# Side-chain swaps in an antibody against a bacterial HTH-like domain-containing protein

The surface this antibody Fv covers on its target, a bacterial HTH-like domain-containing protein, is made of helices flanked by loops from both ends of the chain. Aromatic and aliphatic side chains lie there among charged ones.

Target sequence: MICSKTFLGQKLKIMYENAQYNEKVLMIHVFGIKYADIIKENGYTANDIIQASGLKTTYVTELNKGMNISKYAIIKQEKDIF

Starting antibody: VH: EVQLVQSGAEVKKPGESLRISCKGSGYTFTRYWVEWVRQMPGKGLEWMGDIYPGYSRTNYSPSFQGHVTISADKSISTAYLQWSSLKASDTAMYYCARGDPFNANIFGYWGQGTLVTVSS VL: DIVMTQTPLSLPVTPGEPASISCKSSQSLSYGDGIFQLLTWYLQKPGQSPQLLIYWGSNRASGVPDRFSGSGSGTDFTLKISRVEAEDVGVYYCQNIRTKPATFGQGTKLEIK

Computed backbone of the complex, before any changes:
Amino acid sequence: MICSKTFLGQKLKIMYENAQYNEKVLMIHVFGIKYADIIKENGYTANDIIQASGLKTTYVTELNKGMNISKYAIIKQEKDIF
Amino acid sequence: EVQLVQSGAEVKKPGESLRISCKGSGYTFTRYWVEWVRQMPGKGLEWMGDIYPGYSRTNYSPSFQGHVTISADKSISTAYLQWSSLKASDTAMYYCARGDPFNANIFGYWGQGTLVTVSS
Amino acid sequence: DIVMTQTPLSLPVTPGEPASISCKSSQSLSYGDGIFQLLTWYLQKPGQSPQLLIYWGSNRASGVPDRFSGSGSGTDFTLKISRVEAEDVGVYYCQNIRTKPATFGQGTKLEIK
Repeated sequence: MICSKTFLGQKLKIMYENAQYNEKVLMIHVFGIKYADIIKENGYTANDIIQASGLKTTYVTELNKGMNISKYAIIKQEKDIF
Repeated sequence: EVQLVQSGAEVKKPGESLRISCKGSGYTFTRYWVEWVRQMPGKGLEWMGDIYPGYSRTNYSPSFQGHVTISADKSISTAYLQWSSLKASDTAMYYCARGDPFNANIFGYWGQGTLVTVSS
Repeated sequence: DIVMTQTPLSLPVTPGEPASISCKSSQSLSYGDGIFQLLTWYLQKPGQSPQLLIYWGSNRASGVPDRFSGSGSGTDFTLKISRVEAEDVGVYYCQNIRTKPATFGQGTKLEIK
């Protein structure tokens, strides 16, 4: 399945904006954990996704953290985000 | 390269138990939902339920809740659909598919189907 | 549960002519202020497993010819085939992918007349 940078960026933005105030950066980490595999499978970088999201470029580090955490963890409670 | 290979056709009598399987390969099995879909002869597709093998989380359509059990064995990348007591109305083709949590549960990959025939 | 209603249920078409299939949902399938439409279209050719055609309302899956297009938003969706070919014969399904249960429409059987 091909998944565009635009889709991934828009999804990240939505998750970030819908998060509670004190969880906005945590939601970037959650996104990174959930989507690390598809980001890598499509040859994208964290920078590509942050640029597509329109979020601050300083958040590239936070997305990279989430993607690296995915090597060791999965999201415990998977609710249908849609 | 992603493949879902289902167990072979089954002929059963009402009241018997049955477990059919769906083996996933070419991807990280524990990170994708396995979806089960019923198609009765000459009828449309019906979503039955799914499992996220990484956490063993299951969801059931209300129409199938209590009638079937969905499970998985992540050590062999295999999901299961099981009946404790088959009915003649369970005669159908059963598909597994890979749901994609990244893409709103798009069913991009399907197994070949398992035909289950339940008759006296 | 979200009910998906397809029309027509049977669609005989002359090769080379266009075809159009409607799918209506009982609840909105929009997400992110309408950025995503969480509806998927499948084709099941005779004797085969279903195959993905269109995801998120309008995105063609890999290998799907550009004569297939999806459109619509909210509760009203359309699949169009600009010029029907013989290999397009089969049953077309829309599916709710916003909520579980991930309900399907009844199917539209496309036939060459």

Numbering runs sequentially along each chain, and antibody residues are marked VH or VL. Every structure and binding effect described here is predicted by computation, not measured.

At the start, VH F102 rests against target Y35 and I38, VL F36 lies among target F7, Q10, I14 and F82, and VH R31 forms a salt bridge with target D37. Each mutant is compared with the parent, the best design so far.

## VL K100R and VL A102E

Q: What follows from placing arginine and glutamate in CDR-L3?

A: VL K100R with VL A102E scores above the parent, and both swaps are carried forward. Neither old residue holds a steady target contact. The glutamate now forms a salt bridge with target K79, while the arginine lies against that lysine despite their like charges. Elsewhere, VH W33 meets target K79, VH P101 gains a backbone hydrogen bond to target K34, and VL Y31 bonds to the backbone of target F82. The salt bridge plausibly helps, but neither swap is tested alone.

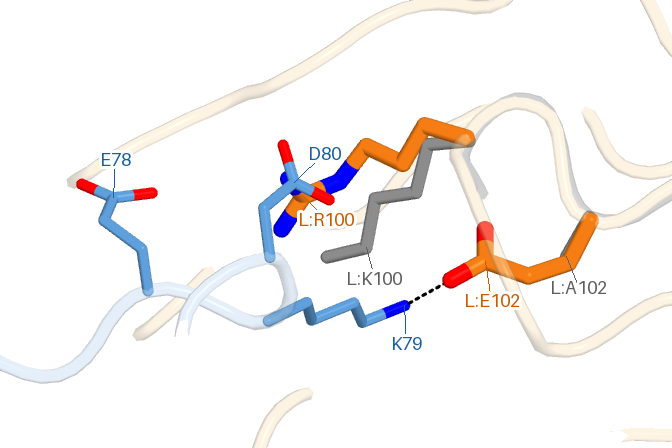
VL K100R and VL A102E, with the old binder laid onto the new pose, old side chains gray, new ones orange, and target E78, K79 and D80 blue. Dashes in these pictures mark polar contacts in a single prediction; the text counts only contacts that most of the models share.

## VH G54Y

Q: What does a ring do in place of this CDR-H2 glycine?

A: VH G54Y scores about level with the parent and is not kept. The tyrosine reaches target I74, where glycine has no lasting contact, but VL I35 loses touch with target Q10. The gain and loss may cancel.

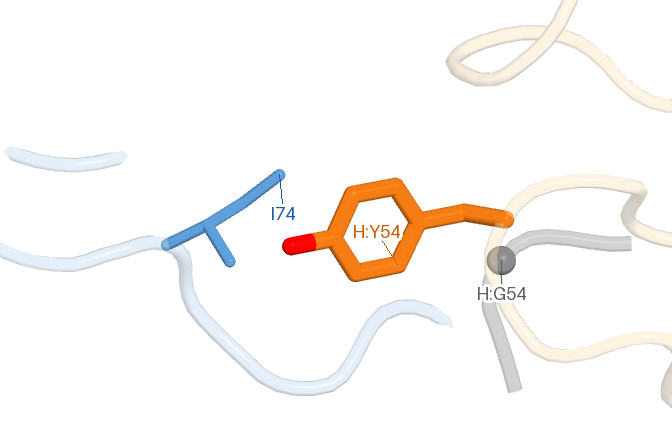
VH G54Y beside target I74.

## VL F36I and VL R100H

Q: How do isoleucine in CDR-L1 and histidine in CDR-L3 fare together?

A: VL F36I with VL R100H scores below the parent. Isoleucine keeps target F7 but gives up the ring's contacts with target Q10, I14 and F82. Histidine still meets target K79, without the close like charge. The hydrogen bonds from VH P101 and VL Y31 disappear, although VL D33 gains one to target Q10. Losing the broad ring may outweigh any relief of repulsion, but the swaps cannot be separated.

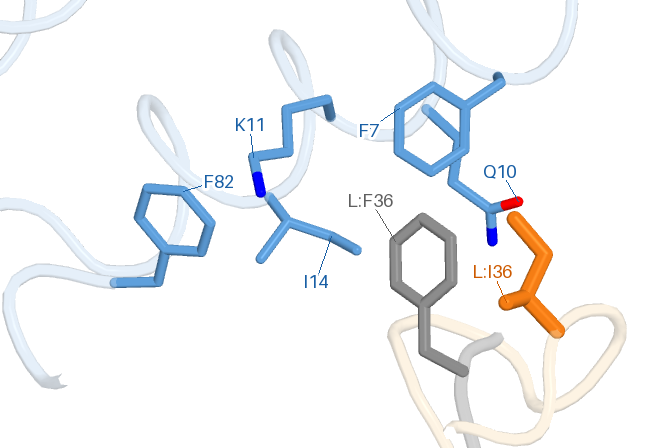
VL F36I with target F7, Q10, I14 and F82.

## VH Y32F and VL G32N

Q: What happens when CDR-H1 loses a hydroxyl and CDR-L1 gains an amide?

A: VH Y32F with VL G32N scores far below the parent. The original tyrosine only grazes target M1, and the glycine target I14. The mutant cannot be placed reliably on the target, a result those faint contacts do not explain.

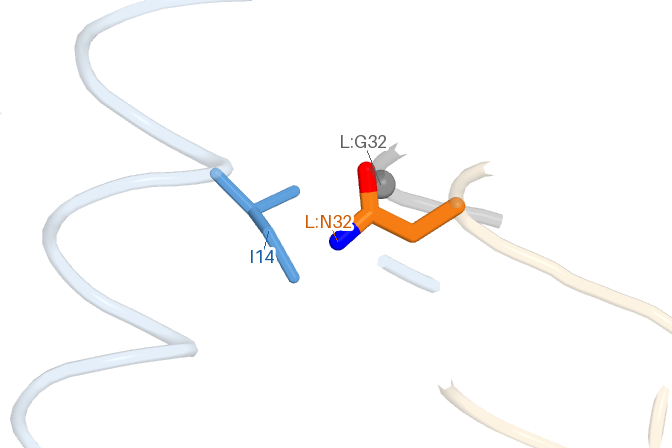
VL G32N near target I14.

## VH F102Q

Q: How does glutamine compare with phenylalanine in CDR-H3?

A: VH F102Q scores far below the parent. The phenylalanine nestles against helical target residues K34, Y35 and I38, with a backbone hydrogen bond to Y35. With glutamine, no dependable complex emerges. A flexible polar side chain probably cannot replace the ring's broad nonpolar face.

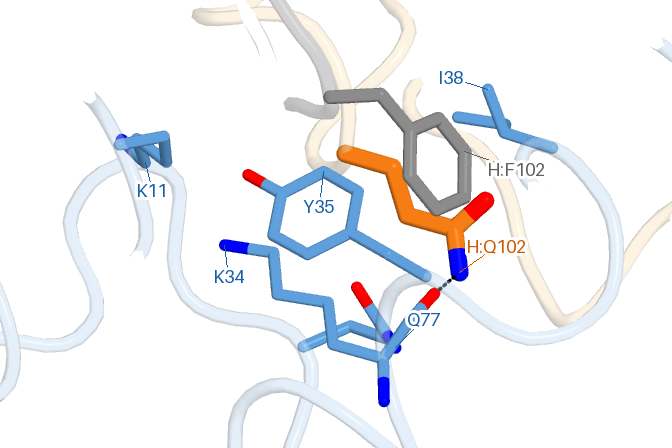
VH F102Q with target K34, Y35 and I38.

## VH Y55R and VL G32S

Q: What comes of arginine in CDR-H2 alongside serine in CDR-L1?

A: With VH Y55R and VL G32S, the design scores far below the parent. Its placement becomes uncertain, whereas the parent sets the tyrosine against target K76 and the glycine at the edge of target I14. Arginine might repel that lysine, or serine might disturb its own loop.

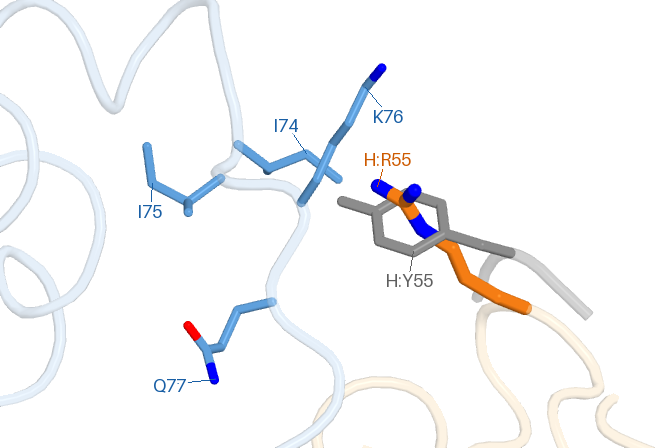
VH Y55R with target I74, I75, K76 and Q77.

## VL G32K

Q: What if this CDR-L1 glycine alone becomes lysine?

A: VL G32K scores far below the parent. A glancing contact with target I14 gives way to a complex with no settled arrangement. Asparagine and serine here also accompany large drops, though with other swaps present. The loop may need glycine's small size or unusual backbone freedom.

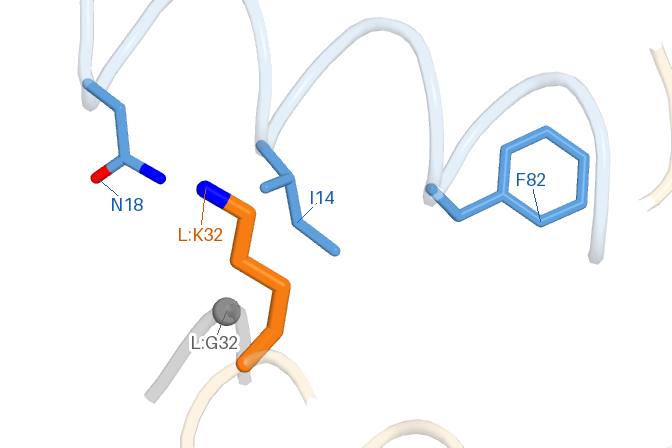
VL G32K with target I14, N18 and F82.

## VL F36Y and VL W56Y

Q: How does tyrosine serve at these aromatic positions in CDR-L1 and CDR-L2?

A: Together, VL F36Y and VL W56Y score far below the parent. Both original rings press against target F7, and the phenylalanine also meets target Q10, I14 and F82. The mutant finds no convincing position. Burying a hydroxyl or shrinking the tryptophan could each be costly, so staying aromatic need not preserve a fit.

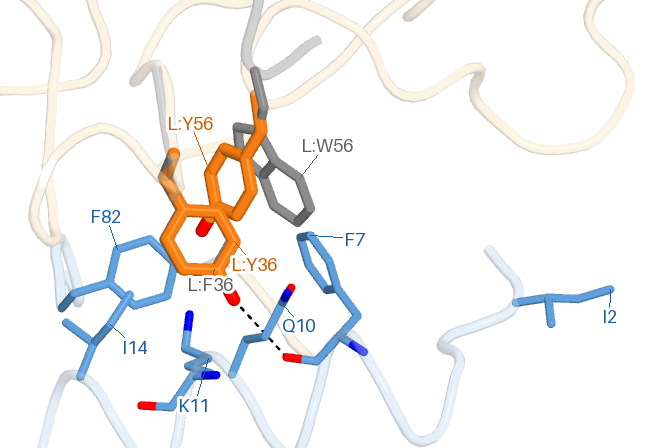
VL F36Y and VL W56Y with target F7, Q10, I14 and F82.

## VH R31V and VL F36V

Q: What is the effect of valine in both CDR-H1 and CDR-L1?

A: VH R31V with VL F36V scores below the parent. The salt bridge to target D37 vanishes, and VL V36 retains only target F82 from the ring's contacts. VL Y31 also loses its hydrogen bond to the target backbone. Lost charge pairing and thinner packing may both contribute.

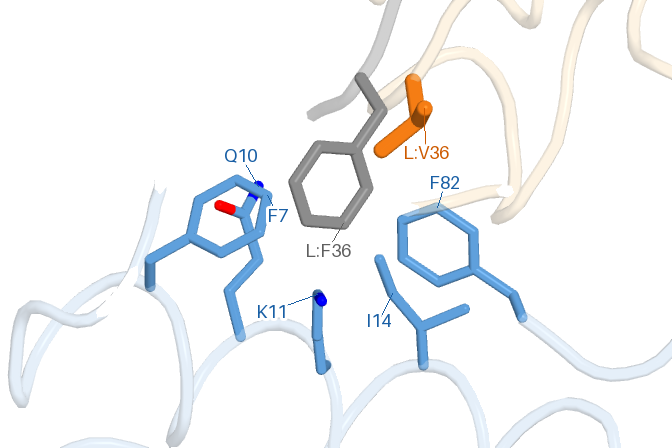
VL F36V with target F7, Q10, I14 and F82.

## VH N103L and VH I106Y

Q: How does CDR-H3 respond to leucine and tyrosine?

A: The mutant carrying VH N103L and VH I106Y scores far below the parent. The original asparagine skims target M1, I2, C3 and F7, and the isoleucine brushes target I2. The mutant has no trustworthy placement, and these light contacts leave the cause unclear.

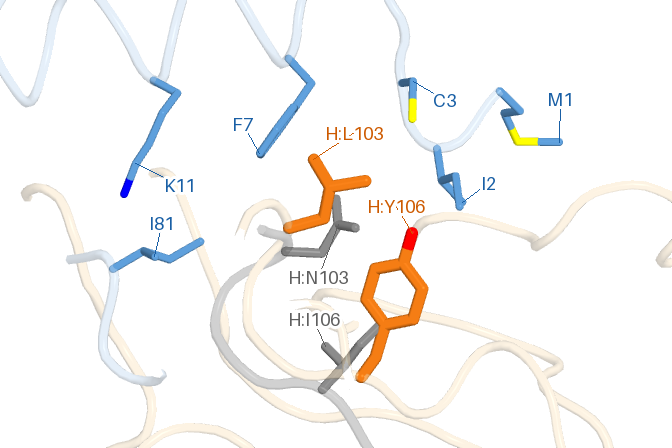
VH N103L and VH I106Y with target M1, I2, C3 and F7.

## VH F102E

Q: What does a negative charge do at this CDR-H3 position?

A: VH F102E scores far below the parent. The ring's fit against target K34, Y35 and I38 is replaced by no reliable arrangement. Glutamate could in principle pair with the lysine, yet it fares like glutamine, suggesting that nonpolar packing matters more here.

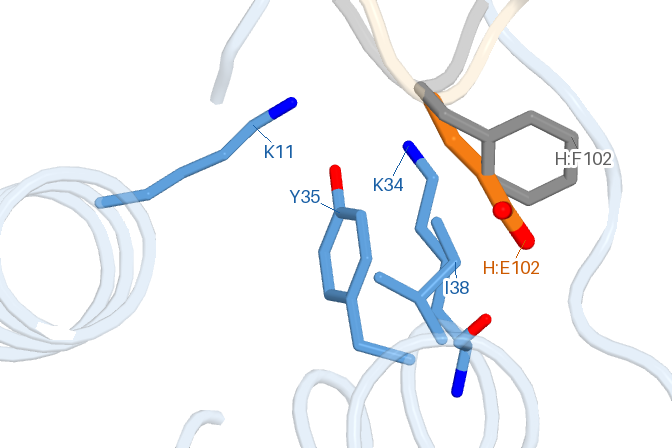
VH F102E with target K11, K34, Y35 and I38.

## VH A104L

Q: What happens when this CDR-H3 alanine grows into leucine?

A: VH A104L scores far above the parent and is carried forward. Alanine touches target F82, whereas leucine lies against helical target residues F7 and K11. VL Y31 also gains a hydrogen bond to target K11. The longer side chain probably fills space beside the target's ring and the lysine's hydrocarbon stem that a methyl group cannot reach.

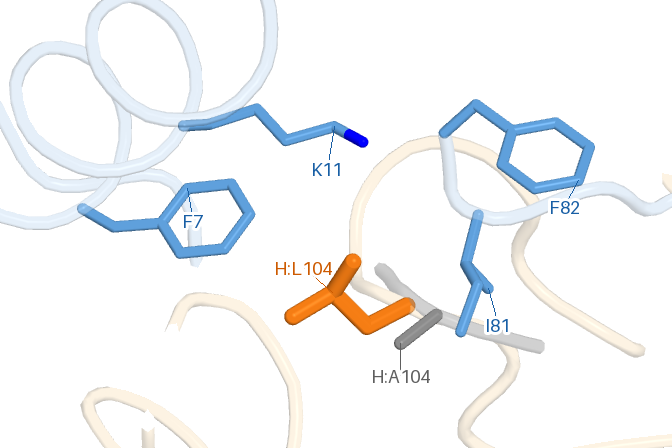
VH A104L with target F7, K11, I81 and F82.

## VH Y55D and VL Y31F

Q: What follows when tyrosines in CDR-H2 and CDR-L1 become aspartate and phenylalanine?

A: VH Y55D with VL Y31F scores far below the new parent. In that parent, VH Y55 leans on target K76 and hydrogen-bonds to the backbone of target I75. VL Y31 contacts target I14 and I81, with hydrogen bonds to target K11 and the I81 backbone. The mutant cannot be positioned with confidence. Aspartate removes a ring and phenylalanine a hydroxyl, and either loss could be responsible.

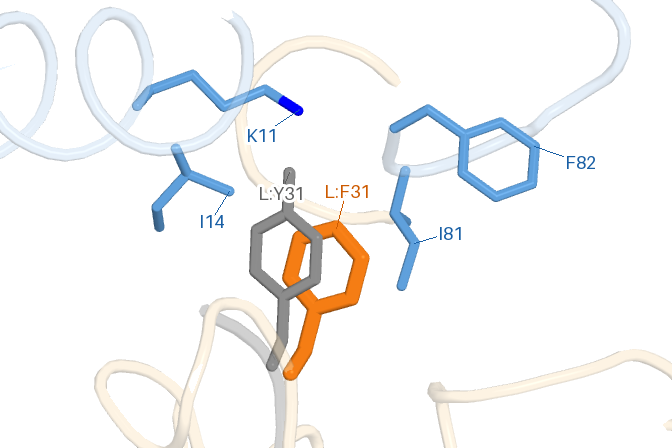
VL Y31F, with the mutant laid onto the parent's pose, beside target K11, I14, I81 and F82.

## VL I35T

Q: How does threonine compare with isoleucine in CDR-L1?

A: VL I35T scores about the same as the parent, which stays unchanged. Both side chains contact target Q10 and I14. Threonine branches like isoleucine, which may preserve enough of the shape despite its polarity.

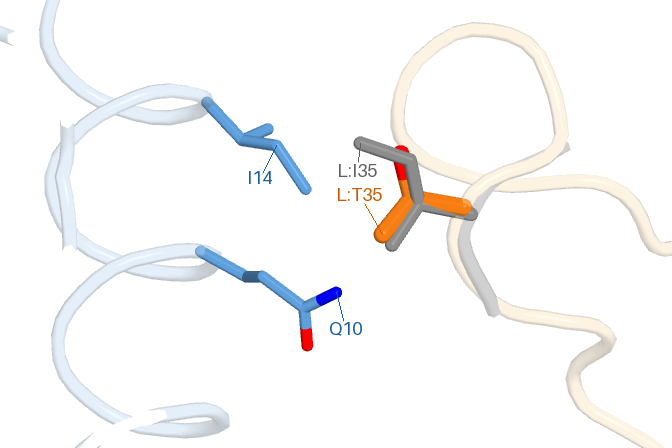
VL I35T with target Q10 and I14.

## VH G54Y and VH N59L

Q: What do tyrosine and leucine do together in CDR-H2?

A: VH G54Y with VH N59L scores roughly even with the parent, and neither is kept. Unlike glycine, the tyrosine meets target I74, which VH R31 now touches too. VH position 59 makes no steady contact before or after. Added contact with target I74 again brings no clear predicted benefit.

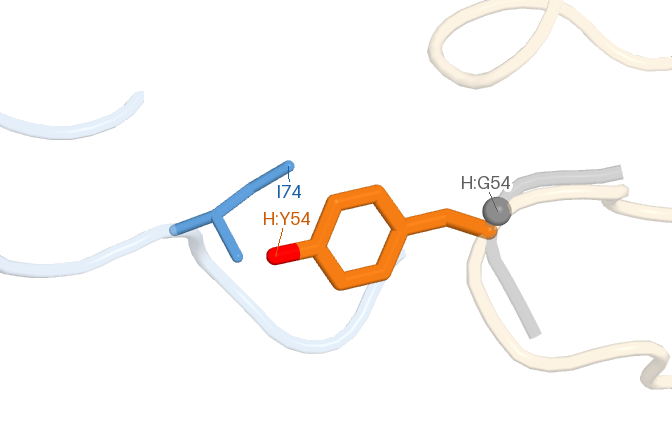
VH G54Y next to target I74.

## The resulting design

The best design carries VL K100R, VL A102E and VH A104L. It scores far above the start, with a confidently predicted interface.

Final antibody: VH: EVQLVQSGAEVKKPGESLRISCKGSGYTFTRYWVEWVRQMPGKGLEWMGDIYPGYSRTNYSPSFQGHVTISADKSISTAYLQWSSLKASDTAMYYCARGDPFNLNIFGYWGQGTLVTVSS VL: DIVMTQTPLSLPVTPGEPASISCKSSQSLSYGDGIFQLLTWYLQKPGQSPQLLIYWGSNRASGVPDRFSGSGSGTDFTLKISRVEAEDVGVYYCQNIRTRPETFGQGTKLEIK

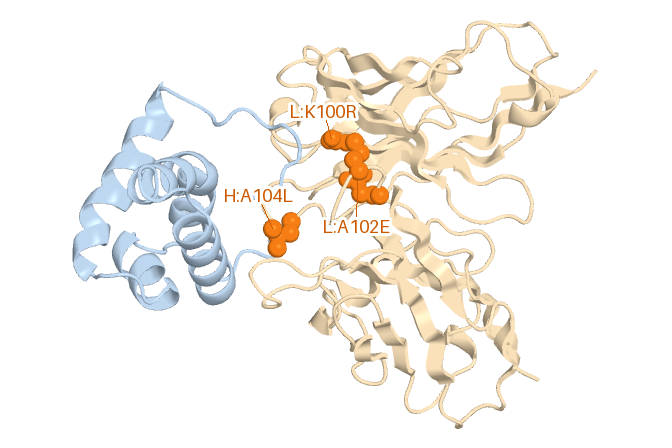
The whole final complex, with the target pale blue, the binder pale orange and side chains that differ from the start as orange spheres.

## What this target wants from a binder

The predictions favor nonpolar side chains against the target's helices. The clearest cases are phenylalanine at VH 102, against target K34, Y35 and I38, and leucine at VH 104, against target F7 and K11. Paired swaps suggest, less directly, keeping VL F36 and VL W56 around target F7.

Around that core, the predictions favor tyrosines that both pack and hydrogen-bond at VL 31 and VH 55, along with complementary charges. In the final model, VL E102, VH E35 and VH D50 pair with target K79, VH R31 with target D37, and VH R57 with target E78, though none is tested alone.

The predictions argue against polar replacements for VH F102, side chains at VL G32 and the combination of VH N103L with VH I106Y. VH 54, VH 59 and VL 35 tolerate the swaps tried, without a clear gain in predicted binding.